Side-chain preferences of a minibinder against a Verrucomicrobium spinosum nucleoside deaminase

A loop tyrosine, flanked by two of the binder's helices, is the most distinctive residue of this site on the nucleoside deaminase from Verrucomicrobium spinosum. The binder is a helical miniprotein of 83 residues. Its structures and its changes in binding all come from computer prediction, and none is measured.

Target sequence: MTTTFVTPTSVAPAAFLQEAIDLAVANISEGGRPFGAVVVKYGRVISRGVNETHLSNDPTAHAEMLAVRAASQVLQSPLLESCTLYASGHPCPMCLAAMRMAGVTDVFYAFTNPEAEPYGLSTTCLYEELGLPTSLRHLRLVHFPTELTGHHPYEAWATARGIQITTSP

Starting binder sequence: SMDELTEQVIAGVLAQTELSARRQLALLDEQKAKLIALADRELGGVARERAKRRIRHRMTDAKRIARHLGREAARAAGLPPEQ

Here is the predicted structure of the unmutated complex.
Amino acid sequence: MTTTFVTPTSVAPAAFLQEAIDLAVANISEGGRPFGAVVVKYGRVISRGVNETHLSNDPTAHAEMLAVRAASQVLQSPLLESCTLYASGHPCPMCLAAMRMAGVTDVFYAFTNPEAEPYGLSTTCLYEELGLPTSLRHLRLVHFPTELTGHHPYEAWATARGIQITTSP
Amino acid sequence: SMDELTEQVIAGVLAQTELSARRQLALLDEQKAKLIALADRELGGVARERAKRRIRHRMTDAKRIARHLGREAARAAGLPPEQ
Repeated sequence: MTTTFVTPTSVAPAAFLQEAIDLAVANISEGGRPFGAVVVKYGRVISRGVNETHLSNDPTAHAEMLAVRAASQVLQSPLLESCTLYASGHPCPMCLAAMRMAGVTDVFYAFTNPEAEPYGLSTTCLYEELGLPTSLRHLRLVHFPTELTGHHPYEAWATARGIQITTSP
Repeated sequence: SMDELTEQVIAGVLAQTELSARRQLALLDEQKAKLIALADRELGGVARERAKRRIRHRMTDAKRIARHLGREAARAAGLPPEQ
């Protein structure tokens, strides 16, 4: 006897990354740094985060950190089993470690650290200082280039703050 | 595997965004019963009991998500939480 189940259609990373980018851009007008993140489980966004260091004075209030904390509250668990995180930019070492500790196994990001460097938004130096590997055995970190549908978050940030863009080789 | 099927089934229910949270919860209960019956039919012993525990755990998470999304939708619409 055959049992019929409800099953999903596939969902592409681009849509979730675009949502993270849109959050990053919107955060600029709120006075925040241009970073956004979403956590997805079972094909649905269960939490969202933006950088809130300007609001809380909490130096750890990164988009990824806040999205992880919110997802844990939704699931009533410190473990984000079967969750994927989509970040507008490359996670900093703190956020990467937090996601790994929470059991997130897949993370996608849109903008690389080299792309962030001219705007003073790269964490490359911190990765180097900590001696962190470029790959992790238990967390897949994937750069997924995303077509912009609107403002470039780092250009919009620099303009809003009057920040001189440094030239990078 | 039973884990992959359970996750796909849950994603299918939650993808039906036209349904109220109450209706999604009812459909999750219906799908849970079908998955438990499949585990009873296809597995035995320790494997059966382990699969059933994992189905129940994932359904608990799914229901939390459905309620959360229902509350978000109600707030966005200026309505009380789903009944």

The tyrosine is the target's Tyr42. At the start, binder helices 1 and 2 cover the target's N-terminal loop from Thr3 to Pro8, while helix 3 reaches its strand residues Lys41, Arg44, Ile46 and Arg48, helical Val74 and Leu75, and loop residues Gln76 and Glu81. Every swap is made in the binder, and each round is compared with the current lead, initially the starting design.

(1) Leu5→Met in helix 1 is paired with Leu69→Arg in helix 3. The leucines rest on the target's Phe5 and Arg44, respectively. The predicted effect is strongly negative, and the variant has no reliable placement on the target. A new arginine beside Arg44 may be repelled by it, although the swaps cannot be separated.

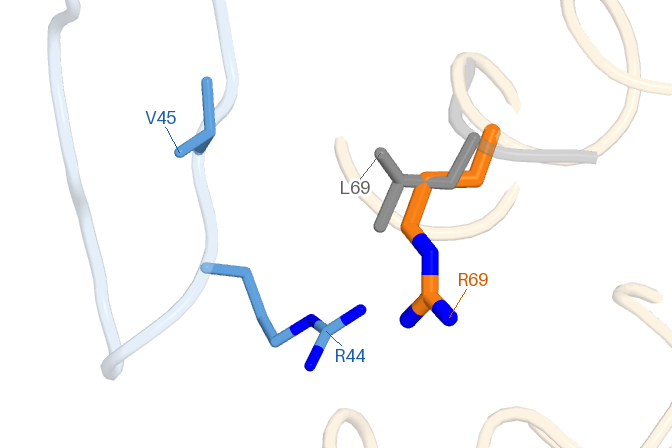
Leu69→Arg near target Arg44 and Val45, with the old side chain in gray, the new one in orange and target residues in blue. Only one of the repeated predictions is pictured each time, with dashes for its possible hydrogen bonds; a bond that most other predictions lack is treated as absent in the text.

(2) Asp61→Ser and Arg64→Lys both alter helix 3. Asp61 forms a salt bridge with target Lys41 and touches Leu75; Arg64 lies against target Leu75 and Gln76 and hydrogen-bonds to the Leu75 backbone. The pair is expected to hurt binding. Lys64 preserves the arginine's contacts and adds a hydrogen bond to Gln76, whereas Ser61 offers Lys41 only a neutral hydrogen bond. The lost charge pair is the likelier cost.

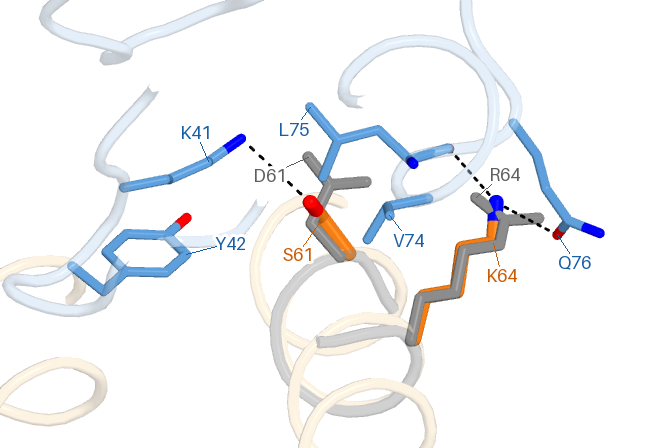
Arg64→Lys and Asp61→Ser beside target Lys41, Tyr42, Val74, Leu75 and Gln76.

(3) This round combines Leu5→Val, at the contact with target Phe5, and Ile65→Ala. Ile65 sits in helix 3 among the target's Lys41, Tyr42, Ile46 and Leu75. Predicted binding falls sharply, and no dependable bound arrangement emerges. Both side chains shrink, but alanine probably leaves the more serious gap, in a largely nonpolar patch that isoleucine fills.

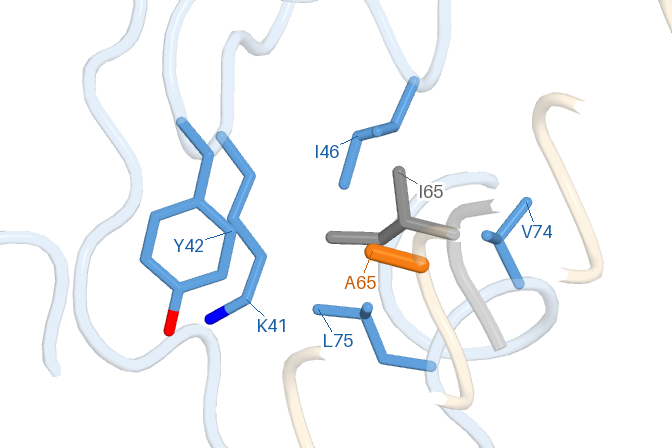
Ile65→Ala amid target Lys41, Tyr42, Ile46, Val74 and Leu75.

(4) Leu27→Met changes a helix 2 contact with target Val6, and Leu69→Met changes the contact with target Arg44. Together they are expected to hurt greatly. Met27 only grazes Val6, while Met69 still lies on Arg44. Flexible methionine may fit less snugly than leucine, but these small contact changes do not explain so large a loss.

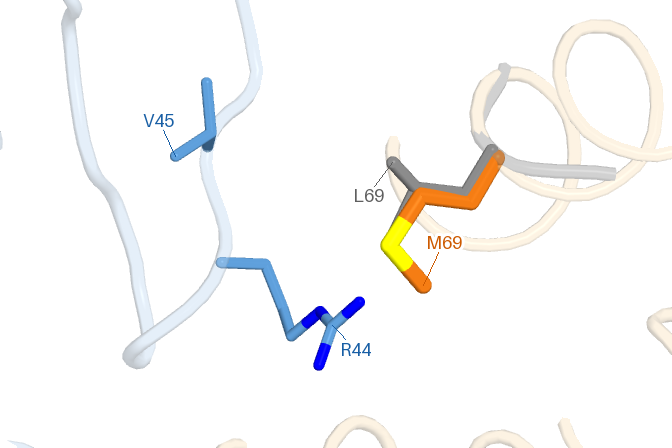
Leu69→Met next to target Arg44 and Val45.

(5) Ala11→Lys lengthens a helix 1 residue touching target Pro8 and Tyr42, and His57→Lys replaces a helix 3 residue hydrogen-bonded to target Glu81. The predicted effect is positive, and this variant becomes the current lead. Lys11 keeps both neighbours, and Lys57 forms a salt bridge with Glu81. A full positive charge plausibly suits that carboxylate better than a mostly neutral histidine, though either swap could contribute.

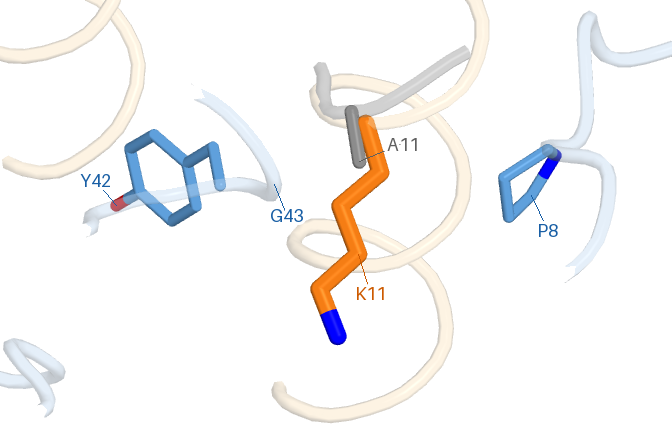
Ala11→Lys beside target Pro8, Tyr42 and Gly43.

(6) Arg23→Gln alters a helix 2 position with no persistent target contact, while Arg58→Met alters a helix 3 residue lying on target Tyr42. The combination is expected to help, and both swaps join the current lead. Met58 stays on the tyrosine. Elsewhere, binder Arg54 gains a salt bridge with target Glu81, and binder Arg64 a hydrogen bond to target Gln76. An uncharged side chain may suit the ring and let helix 3 settle, but neither swap is tested alone.

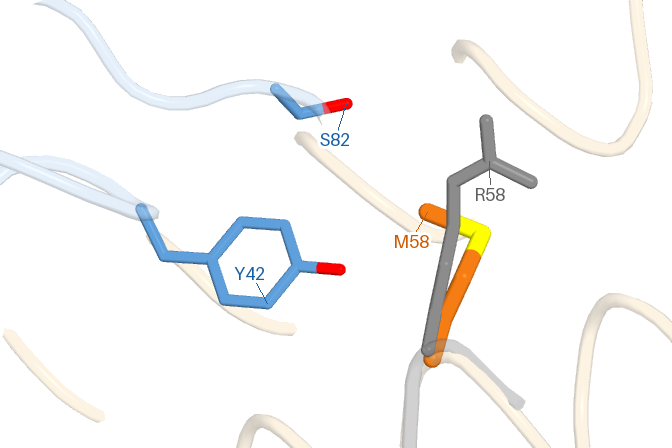
Arg58→Met near target Tyr42 and Ser82.

(7) Arg54→Lys modifies that salt bridge to target Glu81, and Ile65→Asn modifies the contact with target Lys41, Tyr42, Ile46 and Leu75. A large loss of binding is predicted, with the binder's position left uncertain. Since lysine retains the charge at 54, suspicion falls on asparagine, which, like alanine before it, cannot supply isoleucine's hydrophobic bulk.

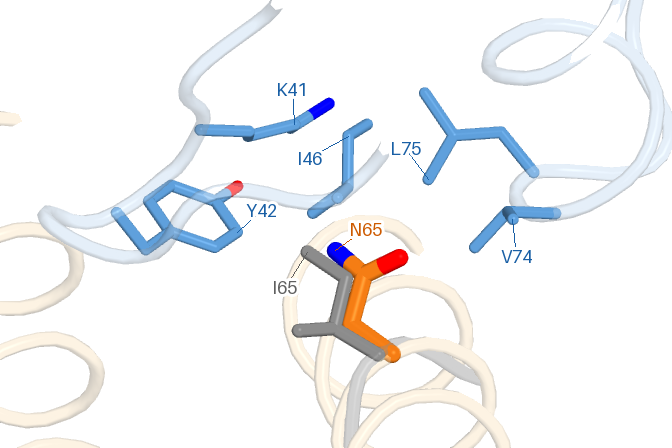
Ile65→Asn, laid onto the earlier design's pose, with target Lys41, Tyr42, Ile46, Val74 and Leu75.

(8) Leu5→Val returns, now with Asp61→Asn. The original residues contact target Phe5 and, in the aspartate's case, Leu75 and the charge of Lys41. The predicted effect is negative. Val5 loses its hold on Phe5, and Asn61 merely brushes Lys41, Tyr42 and Leu75. Binder Gln31 and Lys34 also lose contacts with the target's N-terminal loop. Asparagine is nearly aspartate's shape, so the result again suggests that charge matters at 61.

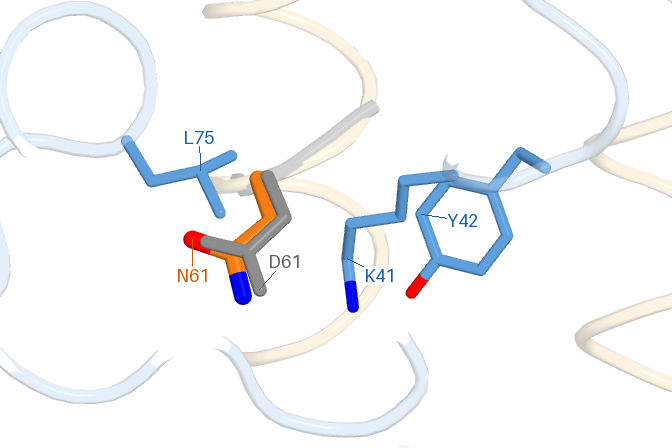
Asp61→Asn facing target Lys41, Tyr42 and Leu75.

(9) The swaps are Leu14→Ile and Lys57→Ala. Leu14, in helix 1, rests on target Tyr42 and makes a backbone hydrogen bond to target Arg44; Lys57 pairs with target Glu81. These changes are expected to hurt. Ile14 retains the leucine's interactions and also leans on Arg44, but Ala57 makes no lasting contact. The missing salt bridge is the probable cause, consistent with round 5.

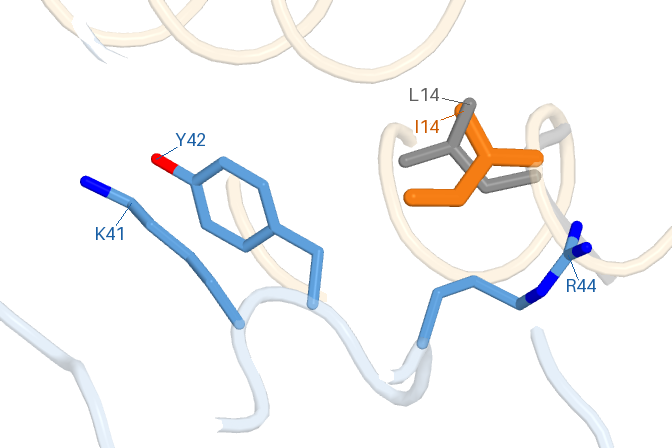
Leu14→Ile beside target Lys41, Tyr42 and Arg44.

(10) Leu14→Arg revisits the position beside target Tyr42 and Arg44, and Leu35→Tyr enlarges a helix 2 residue touching target Phe5. Here the predicted effect is severely negative, and the variant finds no convincing binding mode. Arg14 would bring positive charge near Arg44, as in round 1, though crowding by the new tyrosine is also possible.

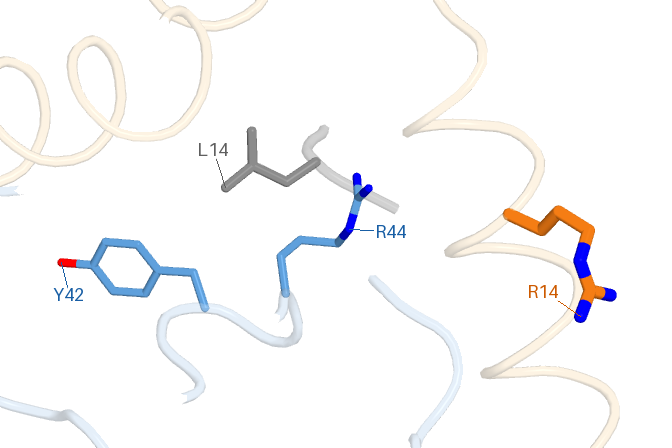
Leu14→Arg, laid onto the earlier design's pose, with target Tyr42 and Arg44.

(11) Leu5→Ala trims the contact with target Phe5. Arg64→Ser shortens a residue that both lies against and hydrogen-bonds to target Leu75 and Gln76. Predicted binding is essentially unchanged, so the current lead stands. Ala5 loses contact, Ser64 only skims target Val74, and binder Gln31 and Lys34 lose their hydrogen bonds to the N-terminal loop. Leu5 and Arg64 thus appear dispensable, which shifts suspicion for rounds 1, 2, 3 and 8 toward positions 61, 65 and 69.

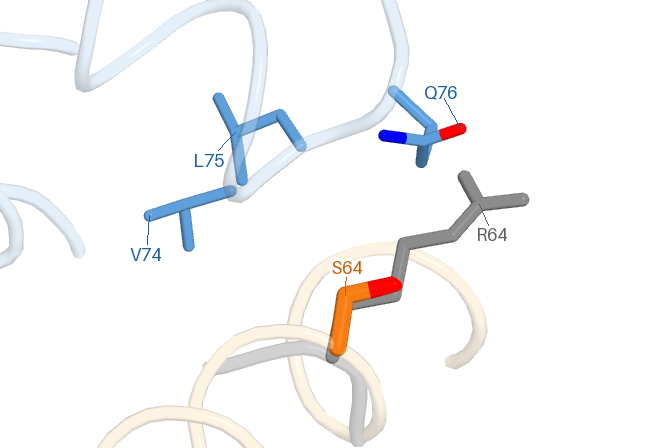
Arg64→Ser near target Val74, Leu75 and Gln76.

(12) Lys11→Arg changes the residue against target Pro8 and Tyr42. Lys34→Gln changes a helix 2 residue that touches target Thr3 and Phe5 and hydrogen-bonds to the Thr4 backbone. The predicted effect is neutral, and neither swap is kept. Both new residues preserve the packing, although Gln34 lacks the hydrogen bond. That bond seems to matter little, and either long, basic side chain appears to serve at 11.

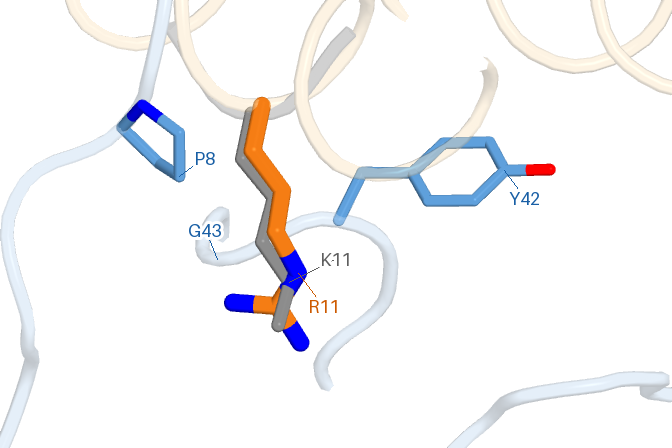
Lys11→Arg beside target Pro8, Tyr42 and Gly43.

(13) Leu35→Phe, at target Phe5, accompanies Glu72→Met, which replaces the helix 3 partner in a salt bridge with target Arg48. The pair is expected neither to help nor to hurt, and is set aside. Neither new residue holds a target contact, and helix 1 loses packing on target Phe5 and Pro8. These interactions are apparently peripheral. Tolerance of a ring at 35 also points tentatively to Arg14 in round 10.

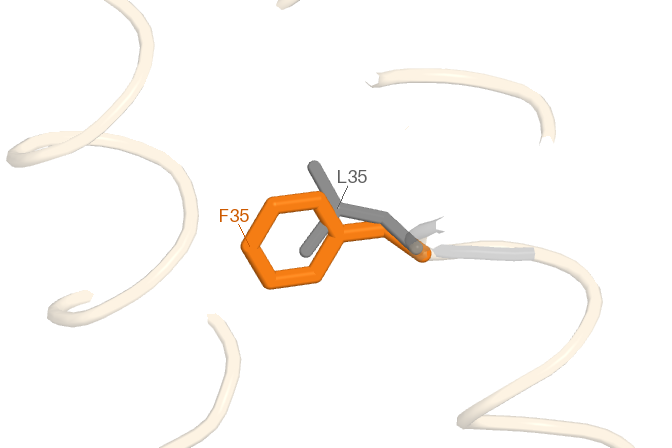
Leu35→Phe, with the old binder laid onto the new pose and no target residue close enough to be drawn.

(14) Gln31→Asp replaces a helix 2 residue hydrogen-bonded to the backbone of target Val6, and Lys34→Gln again alters the contact with target Thr3, Thr4 and Phe5. Little difference in binding is predicted, and the current lead is retained. Both positions disengage, and binder Leu5, Gln8 and Val9 lose their contacts with target Phe5 and Pro8. The N-terminal loop, perhaps because it is flexible, seems to contribute little.

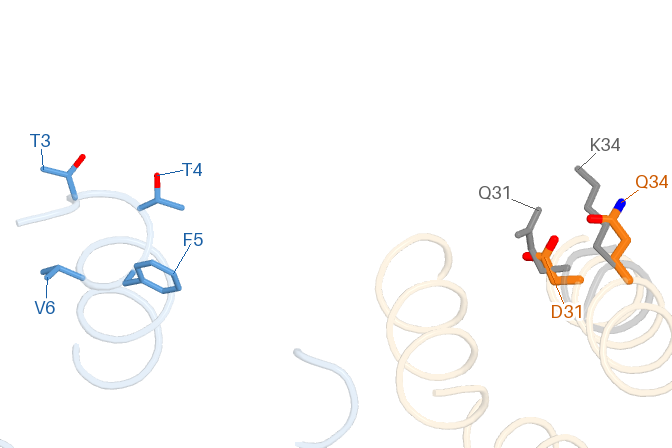
Lys34→Gln and Gln31→Asp along target Thr3, Thr4, Phe5 and Val6.

(15) Gln24→Lys alters a helix 2 residue at the fringe of target Arg44. His68→Asp alters a helix 3 residue that lies on target Ile46 and Val74 and hydrogen-bonds to the Ile46 backbone. The variant is expected to bind less well. Lys24 puts like charge near Arg44, Asp68 retains only Val74, and binder Lys34 slips off target Thr3. Repulsion and the loss of Ile46 are both plausible causes.

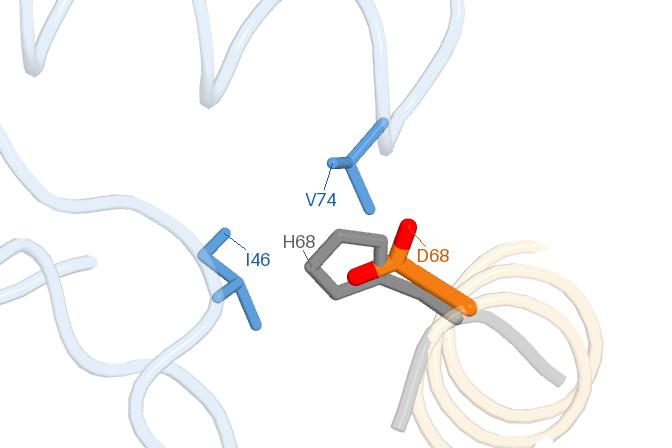
His68→Asp next to target Ile46 and Val74.

(16) Met58→Phe changes a contact with target Tyr42, and Ile65→Gln changes the residue among target Lys41, Tyr42, Ile46 and Leu75. The predicted effect is heavily negative. Phe58 scarcely reaches the tyrosine. Gln65 touches Lys41 and Ile46 and hydrogen-bonds to the Lys41 backbone, but gives up Tyr42 and Leu75. The salt bridges from binder Arg54 and Asp61 disappear, while binder Glu7 gains a hydrogen bond to target Ser82. New polar bonds apparently cannot replace nonpolar packing here.

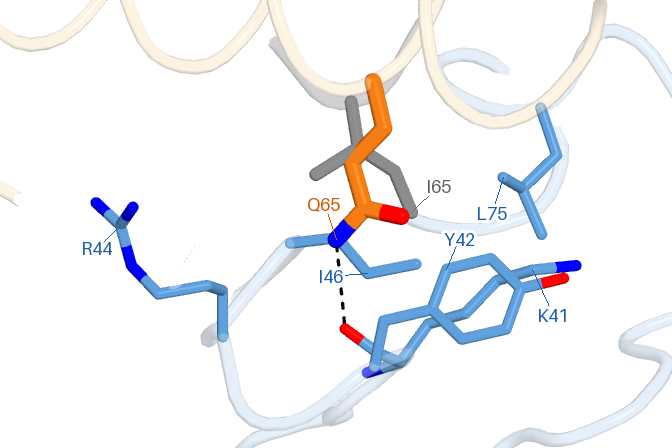
Met58→Phe and Ile65→Gln with target Lys41, Tyr42, Arg44, Ile46 and Leu75.

The best design overall is that of round 6, carrying Ala11→Lys, Arg23→Gln, His57→Lys and Arg58→Met. Its interface is confidently modelled, and it is predicted to bind far better than the starting design.

Final binder sequence: SMDELTEQVIKGVLAQTELSARQQLALLDEQKAKLIALADRELGGVARERAKRRIRKMMTDAKRIARHLGREAARAAGLPPEQ

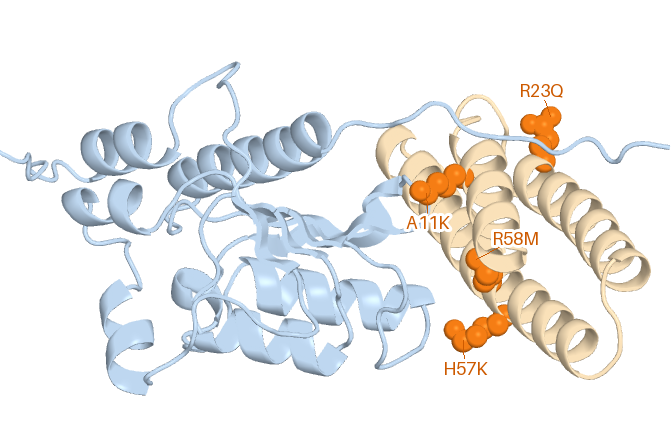
The whole final complex, with the target in pale blue, the binder in pale orange and side chains that differ from the start as orange spheres.

Because all swaps come in pairs, preferences at single positions remain inferences. The predictions favor a nonpolar core around the target's Tyr42, Ile46 and Leu75, with isoleucine at binder position 65, methionine at 58 and an aliphatic residue at 14. Around it they favor matched charges: Asp61 facing target Lys41, and Lys57 and Arg54 facing target Glu81. Leu69 against target Arg44 and His68 against target Ile46 are best retained, as, less certainly, is Leu27, and position 11 accepts lysine or arginine. Binder Arg64, Glu72 and most contacts with the target's N-terminal loop appear to allow more freedom. The changes to avoid, on these predictions, are a small or polar residue at 65, loss of charge at 57 or 61, and new positive charge near target Arg44.